Scientist: The target is a dirigent protein from Nepetoideae: MARKLMLFHMLMALSMLTARLEARGKFPIVHFIDAMSRPIDLHIRSGGLSSSAQLQPGQDYGMRLKVDDVHSVMSVCGSTFASFNAYEPARDKGYAAVFWRGSYKGFYMSHNKVHWNLVARWEYE

The starting nanobody, numbered sequentially along its chain, is: QVQLQESGGGLVQAGGSLRLSCTASGRTFNIFAMGWFRQAPGKDREFVAAIRWSSGSTDNAGSVKGRFTISRDNAKNTVYLQMNSLKPEDTAVYYCAASFFKSITDEEWYDYWGQGTQVTVSS

The predicted pose of the binder on its target:
């Protein structure tokens, strides 16, 4: 009785640990942060699938990736746009997160929210 | 969700003209470009022409440059393809497409497609 119960608990614990490790180790979360005083539209495409979101000032929108390929973004703010790759396997695989901050110059990227690089400026068409 | 409705296809003699129309409906806000692609029997689908929604600037495939003109009516969410000096090799199903992304000559970047309209150019 006690041996069979201990084995059951060990198998349950192993199964839950395995599930956590698989979820933790899949792909980074891509964050989009609206650091402007106006809404930002995002159109995101990967693997033939598209989605869109609108960010409000101060919003941090997290997107967990389902595939390990390039995720392309067209962002619109008023009459301007910015285009960038929000996820690239060669650049971003191995990090827990990729952060994108939309500010008055354009989109800055960071893996740690400490060091930011301007990647895409706002453009007129 | 964007729905595209095409019209204007048909049978025409070589040297003739046709005008195709495509109206977008649904969530059309922020469409970056609309374009025309075509597929002839036994061939891959190919780019014909596209127009950027905001600027109105256009891009045409070399094979139709000078003969086909893409234009738009913003108030009607409609694009047009004026096809002049038609040749038998223009015979194809013509597809309207819409994109939210700035790569406008590559069909992979177009997520929304019409049903296609047949254009047949007889000798």
């Amino acid at each position: 009785m006690a041996r069979k119960l201990m084995l059951f608990h060990m198998l349950m614990a192993l199964s839950m640990l395995t599930a956590r490790l698989e979820a933790r180790g899949k792909f980074p979360i891509v964050h989009f942060i609206d650091a402007m005083s106006r809404p930002i539209d995002l159109h995101i495409r990967s693997g033939g699938l598209s989605s869109s979101a609108q960010l409000q000032p101060g919003q941090d929108y997290g997107m967990r990736l389902k595939v390990d390929d390039v995720h392309s973004v067209m962002s619109v703010c008023g009459s301007t746009f910015a285009s960038f790759n929000a996820y690239e396997p060669a650049r971003d695989k191995g990090y827990a997160a990729v952060f994108w901050r939309g500010s008055y110059k354009g989109f800055y990227m960071s893996h740690n929210k400490v060091h930011w690089n301007l990647v895409a400026r706002w453009e007129y068409e | 969700q964007v729905q595209l409705q095409e019209s204007g296809g048909g049978l025409v003699q070589a040297g003739g003209s046709l005008r195709l129309s495509c109206t977008a409906s649904g969530r059309t806000f922020n469409i970056f470009a609309m374009g025309w692609f075509r597929q002839a029997p036994g061939k891959d689908r190919e780019f014909v022409a596209a127009i950027r929604w905001s600027s109105g600037s256009t891009d045409n495939a070399g094979s139709v440059k000078g003969r086909f003109t893409i234009s738009r009516d913003n108030a009607k969410n409609t694009v047009y393809l004026q096809m002049n000096s038609l040749k038998p090799e223009d015979t194809a199903v013509y597809y309207c497409a819409a994109s939210f992304f700035k790569s406008i000559t590559d069909e992979e970047w177009y997520d929304y497609w019409g049903q296609g309209t047949q254009v047949t150019v007889s000798s």

Colleague: Every structure and binding outcome here is a computational prediction, not a measurement.

Scientist: The first step is W53→Y + F100→V + W109→Q. In CDR2, W53 grazes target E125; in CDR3, F100 rests against target H43, and W109 against target R45 and S72.

Colleague: This is expected to be a much weaker binder than the starting design, our template. No reliable pose emerges. Losing aromatic surface may hurt, but the three mutations cannot be separated.

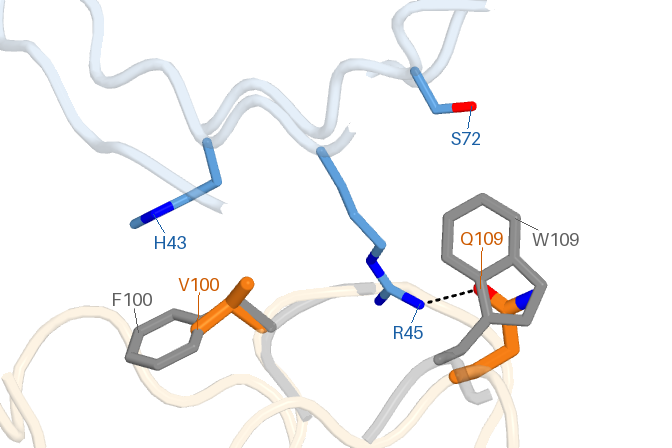
W109→Q and F100→V near target H43, R45 and S72, with old side chains gray, new ones orange and target residues blue. In every panel, a dashed line is a polar contact in that particular model; some don't hold up in repeat predictions, and the text doesn't count them.

Scientist: What about N30→G + F100→Y + K102→S? N30, in CDR1, hydrogen-bonds to target D41 and H43 and touches V76. F100 meets target H43, and K102, in CDR3, lies against target M74 and S83.

Colleague: Again we expect a far weaker binder, with no dependable placement. Glycine and serine remove contacting atoms, though no single mutation can be blamed.

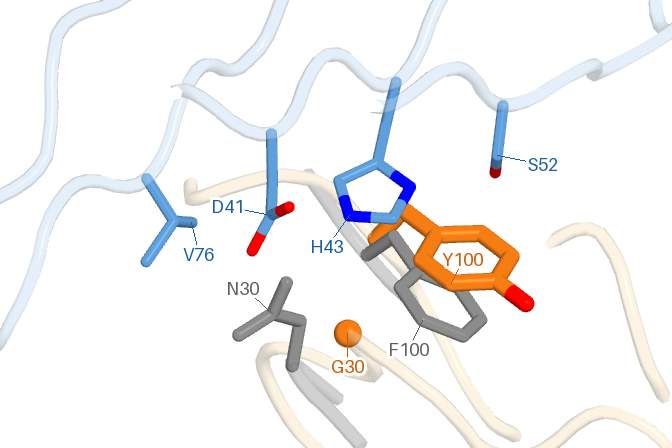
N30→G and F100→Y with target D41, H43, S52 and V76.

Scientist: And D111→T? This CDR3 aspartate forms a salt bridge with target R45 and a hydrogen bond with target S50.

Colleague: A much weaker binder is predicted, and its position is uncertain. Neutral threonine cannot keep the salt bridge, which probably anchors the loop in this template.

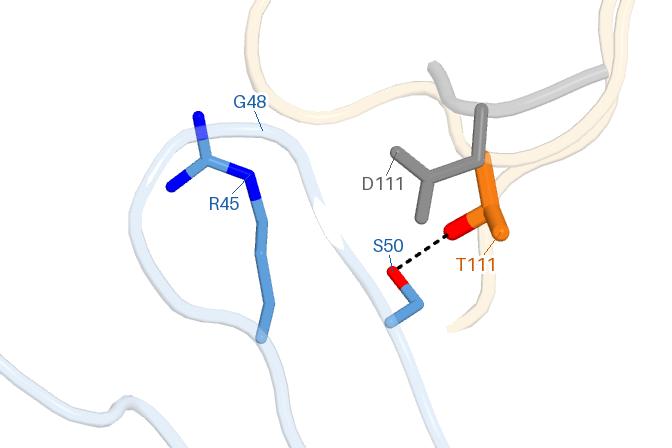
D111→T with target R45, G48 and S50.

Scientist: How about F100→Y alone, at the contact with target H43?

Colleague: It is expected to bind about equally well, so the template stays. Tyrosine still leans on H43, suggesting that the ring suffices. That points toward N30→G, K102→S or both in the earlier combination.

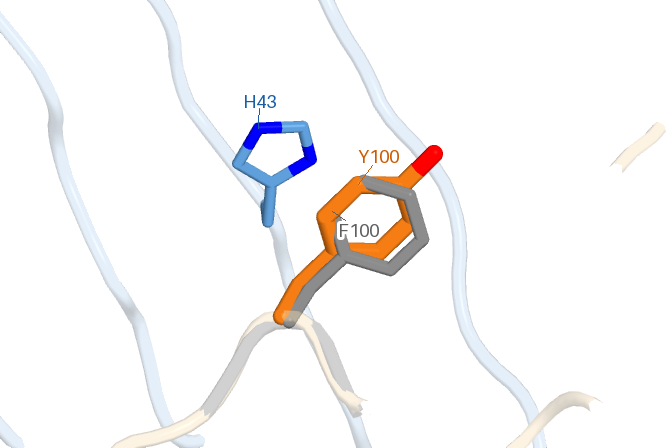
F100→Y beside target H43.

Scientist: Next is F29→H in CDR1, where phenylalanine only brushes target D41.

Colleague: This is expected to be a stronger binder and becomes the template. Histidine hydrogen-bonds to D41. It keeps a flat ring while offering a donor, which likely suits a carboxylate better.

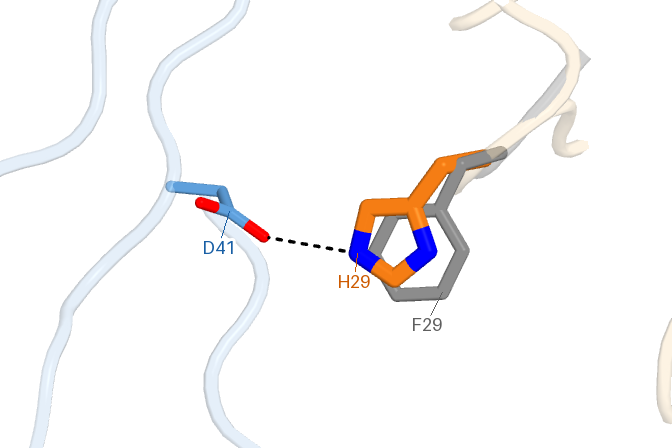
F29→H beside target D41.

Scientist: What does W109→E do, replacing the tryptophan against target R45 and S72?

Colleague: The prediction is a far weaker binder, without a credible pose. Glutamate could pair with arginine, but both it and the earlier glutamine lack the broad ring that R45 apparently stacks against.

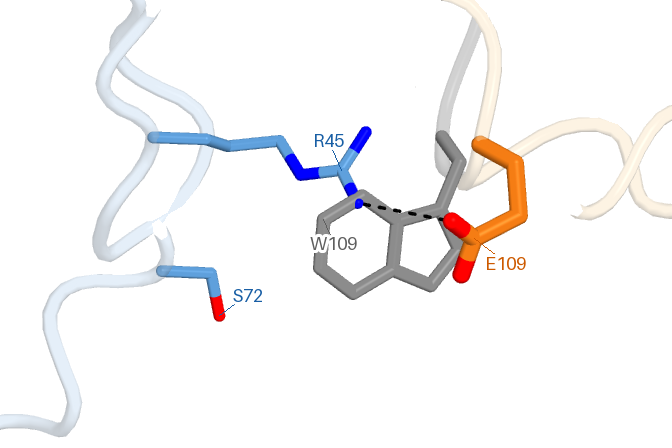
W109→E with target R45 and S72.

Scientist: And K102→T, where lysine contacts target M74 and S83?

Colleague: Expect a much weaker binder; the complex is left unresolved. Lysine's long carbon chain can lie along methionine. Threonine, like the earlier serine, may be too short.

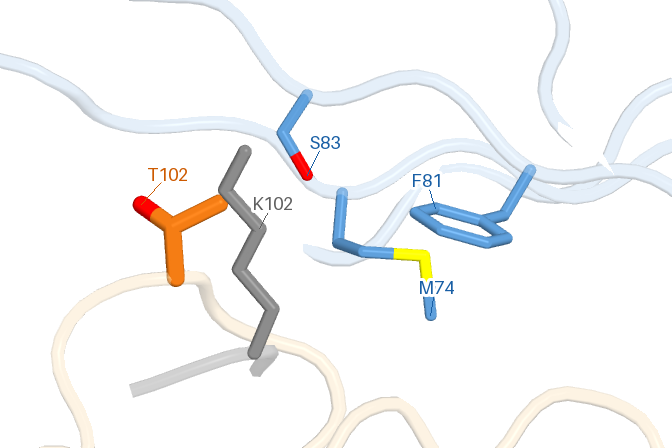
K102→T with target M74, F81 and S83.

Scientist: D111→N changes the partner of target R45 and S50 to an amide.

Colleague: It too is expected to be a far weaker binder, with no trustworthy pose. Asparagine has nearly aspartate's shape, so the charge appears to matter in this setting.

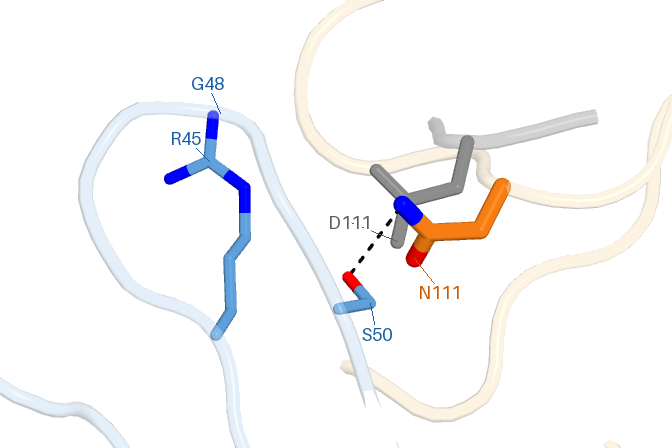
D111→N with target R45, G48 and S50.

Scientist: What about F101→D? This CDR3 ring sits against target H43, I44, R45 and M74.

Colleague: The modelled binder is much weaker and finds no convincing position. A small charged group presumably cannot fill that site, and would be costly to strip of water.

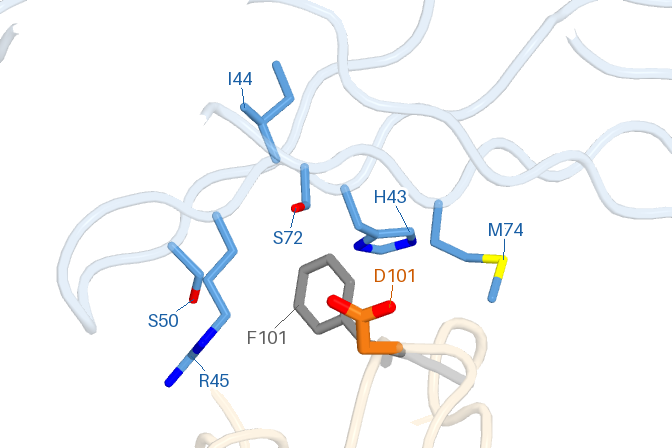
F101→D, overlaid on the template's pose, with target H43, I44, R45, S50, S72 and M74.

Scientist: And F101→L, against those same four target residues?

Colleague: A far weaker binder is expected here too, with its placement unclear. Leucine is hydrophobic, so the site seems to need the ring's size or flatness as well.

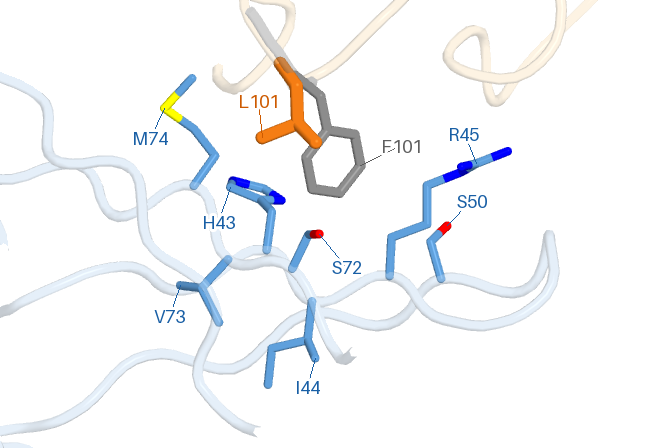
F101→L, overlaid on the template's pose, with target H43, I44, R45, S50, S72, V73 and M74.

Scientist: Now N30→F, replacing the asparagine that hydrogen-bonds to target D41 and H43 and touches V76.

Colleague: That is predicted to be a much weaker binder, lacking a reliable pose. Neither phenylalanine nor the earlier glycine can form side-chain hydrogen bonds, which probably matter here.

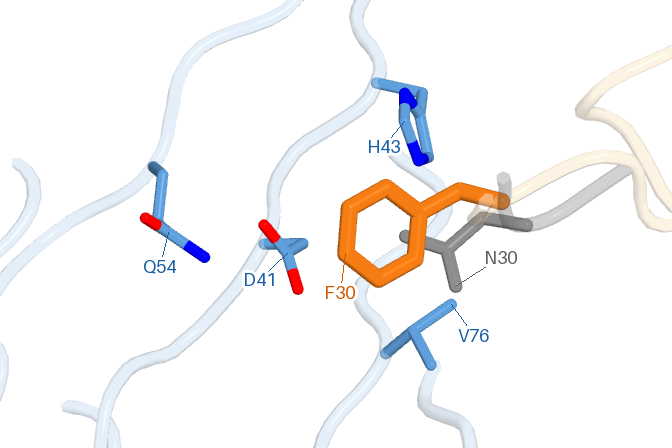
N30→F with target D41, H43, Q54 and V76.

Scientist: How does S54→R fare? This CDR2 serine touches target E125 and makes a backbone hydrogen bond with it.

Colleague: We expect a stronger binder, and it becomes the template. Arginine keeps the same contacts, so they do not explain the gain. Positive charge near glutamate may help, although no salt bridge appears.

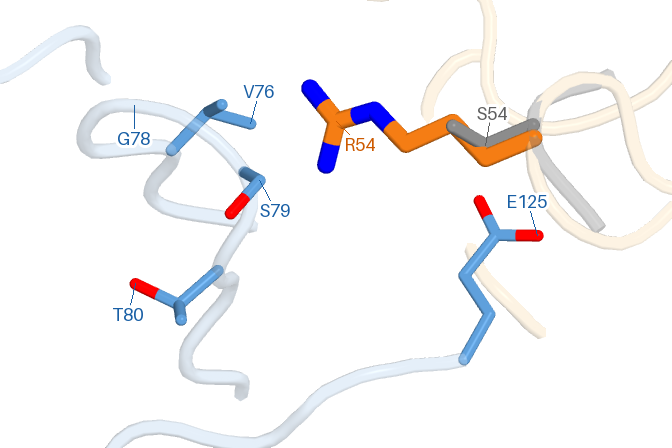
S54→R with target V76, G78, S79, T80 and E125.

Scientist: What of F101→S, at the site formed by target H43, I44, R45 and M74?

Colleague: It is expected to be a far weaker binder, with no clear docking position. Serine likely leaves most of the ring's space empty.

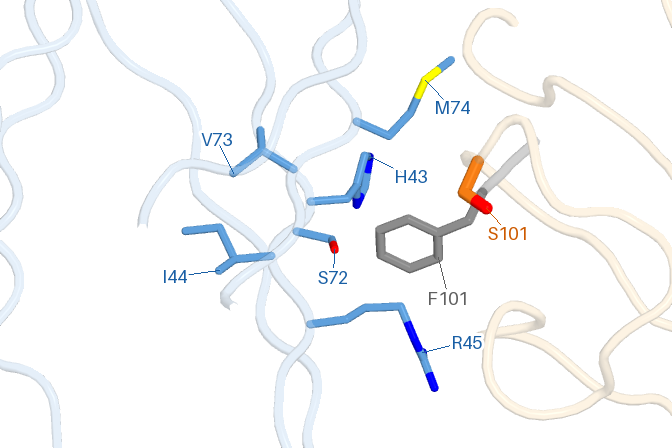
F101→S with target H43, I44, R45, S72, V73 and M74.

Scientist: And F101→L at that site, now that the template carries R54?

Colleague: Once more the prediction is a much weaker binder and an uncertain pose. The gain in CDR2 evidently does not compensate for losing the ring.

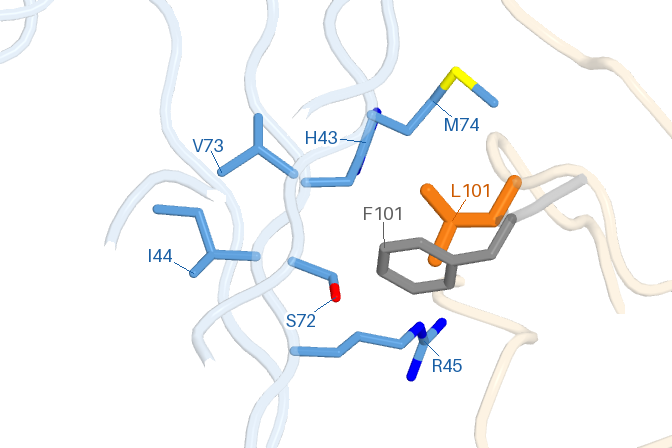
F101→L with target H43, I44, R45, S72, V73 and M74.

Scientist: Next comes S57→N + E108→Y + D111→T. S57, in CDR2, has no lasting target contact. E108, in CDR3, makes a backbone hydrogen bond with target R45, while D111 pairs with R45 and bonds to target S50.

Colleague: The combination is expected to be a stronger binder and becomes the template. Y108 retains the backbone bond, lies against R45 and hydrogen-bonds to the backbone of target G47 and G48. T111 nestles against R45 and S50, while N57 still has no steady contact. Binder R54 loses its packing against target E125, and binder S55 its backbone bond there.

D111→T alone was predicted to weaken an earlier template greatly, so context matters. Tyrosine's added contacts may offset the missing salt bridge, but no variant isolates its effect.

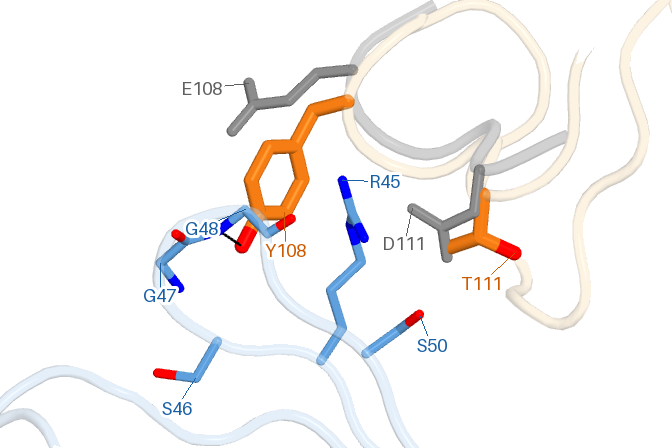
E108→Y and D111→T with target R45, S46, G47, G48 and S50.

Scientist: What about S55→H + Y108→E + T111→E? S55, in CDR2, touches target E125. Y108 engages target R45, G47 and G48, and T111 touches target R45 and S50.

Colleague: This is expected to be a much weaker binder, so the template stands. H55 touches E125 and hydrogen-bonds to its backbone. E108 keeps only the backbone bond with R45, and E111 bonds to and touches S50 without forming a salt bridge. Reduced contact with R45 and the glycine loop is a plausible cause, though the mutations came together.

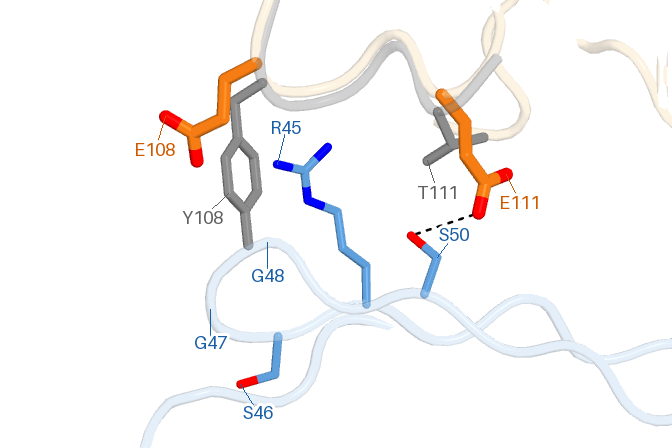
Y108→E and T111→E with target R45, S46, G47, G48 and S50.

Scientist: Which design is best overall?

Colleague: The one carrying F29→H + S54→R + S57→N + E108→Y + D111→T. It is expected to be a much stronger binder than the start, with a moderately confident interface.

Its sequence is: QVQLQESGGGLVQAGGSLRLSCTASGRTHNIFAMGWFRQAPGKDREFVAAIRWRSGNTDNAGSVKGRFTISRDNAKNTVYLQMNSLKPEDTAVYYCAASFFKSITDEYWYTYWGQGTQVTVSS

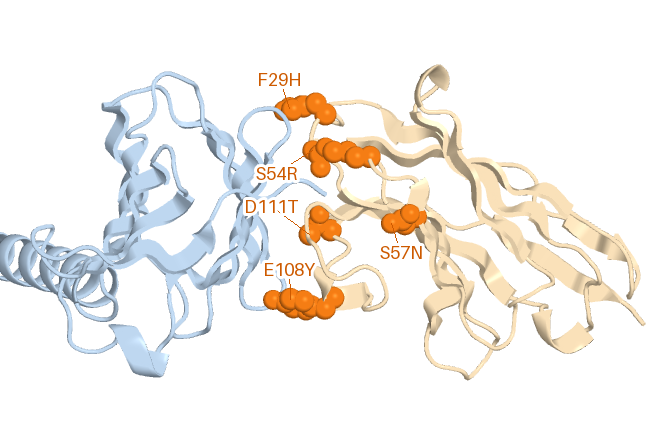
The whole final complex, with the target pale blue, the binder pale orange and side chains that differ from the start as orange spheres.

Scientist: So what does this target want from a binder?

Colleague: The predictions favor aromatic rings over the target's strands around H43, R45, S72 and M74: binder F101, W109, and phenylalanine or tyrosine at 100. They also favor N30 for hydrogen bonds to target D41 and H43, and the long K102 beside target M74. Binder H29 and R54 each improve predicted binding, although neither is among the final model's main contacts.

Target R45 seems to need either a salt bridge from binder D111 or the packing of Y108 and T111, with tyrosine also reaching the glycine loop. The predictions argue against replacing the rings at 101 or 109 with smaller side chains, shortening K102, removing N30's amide, or neutralizing D111 without compensating contacts.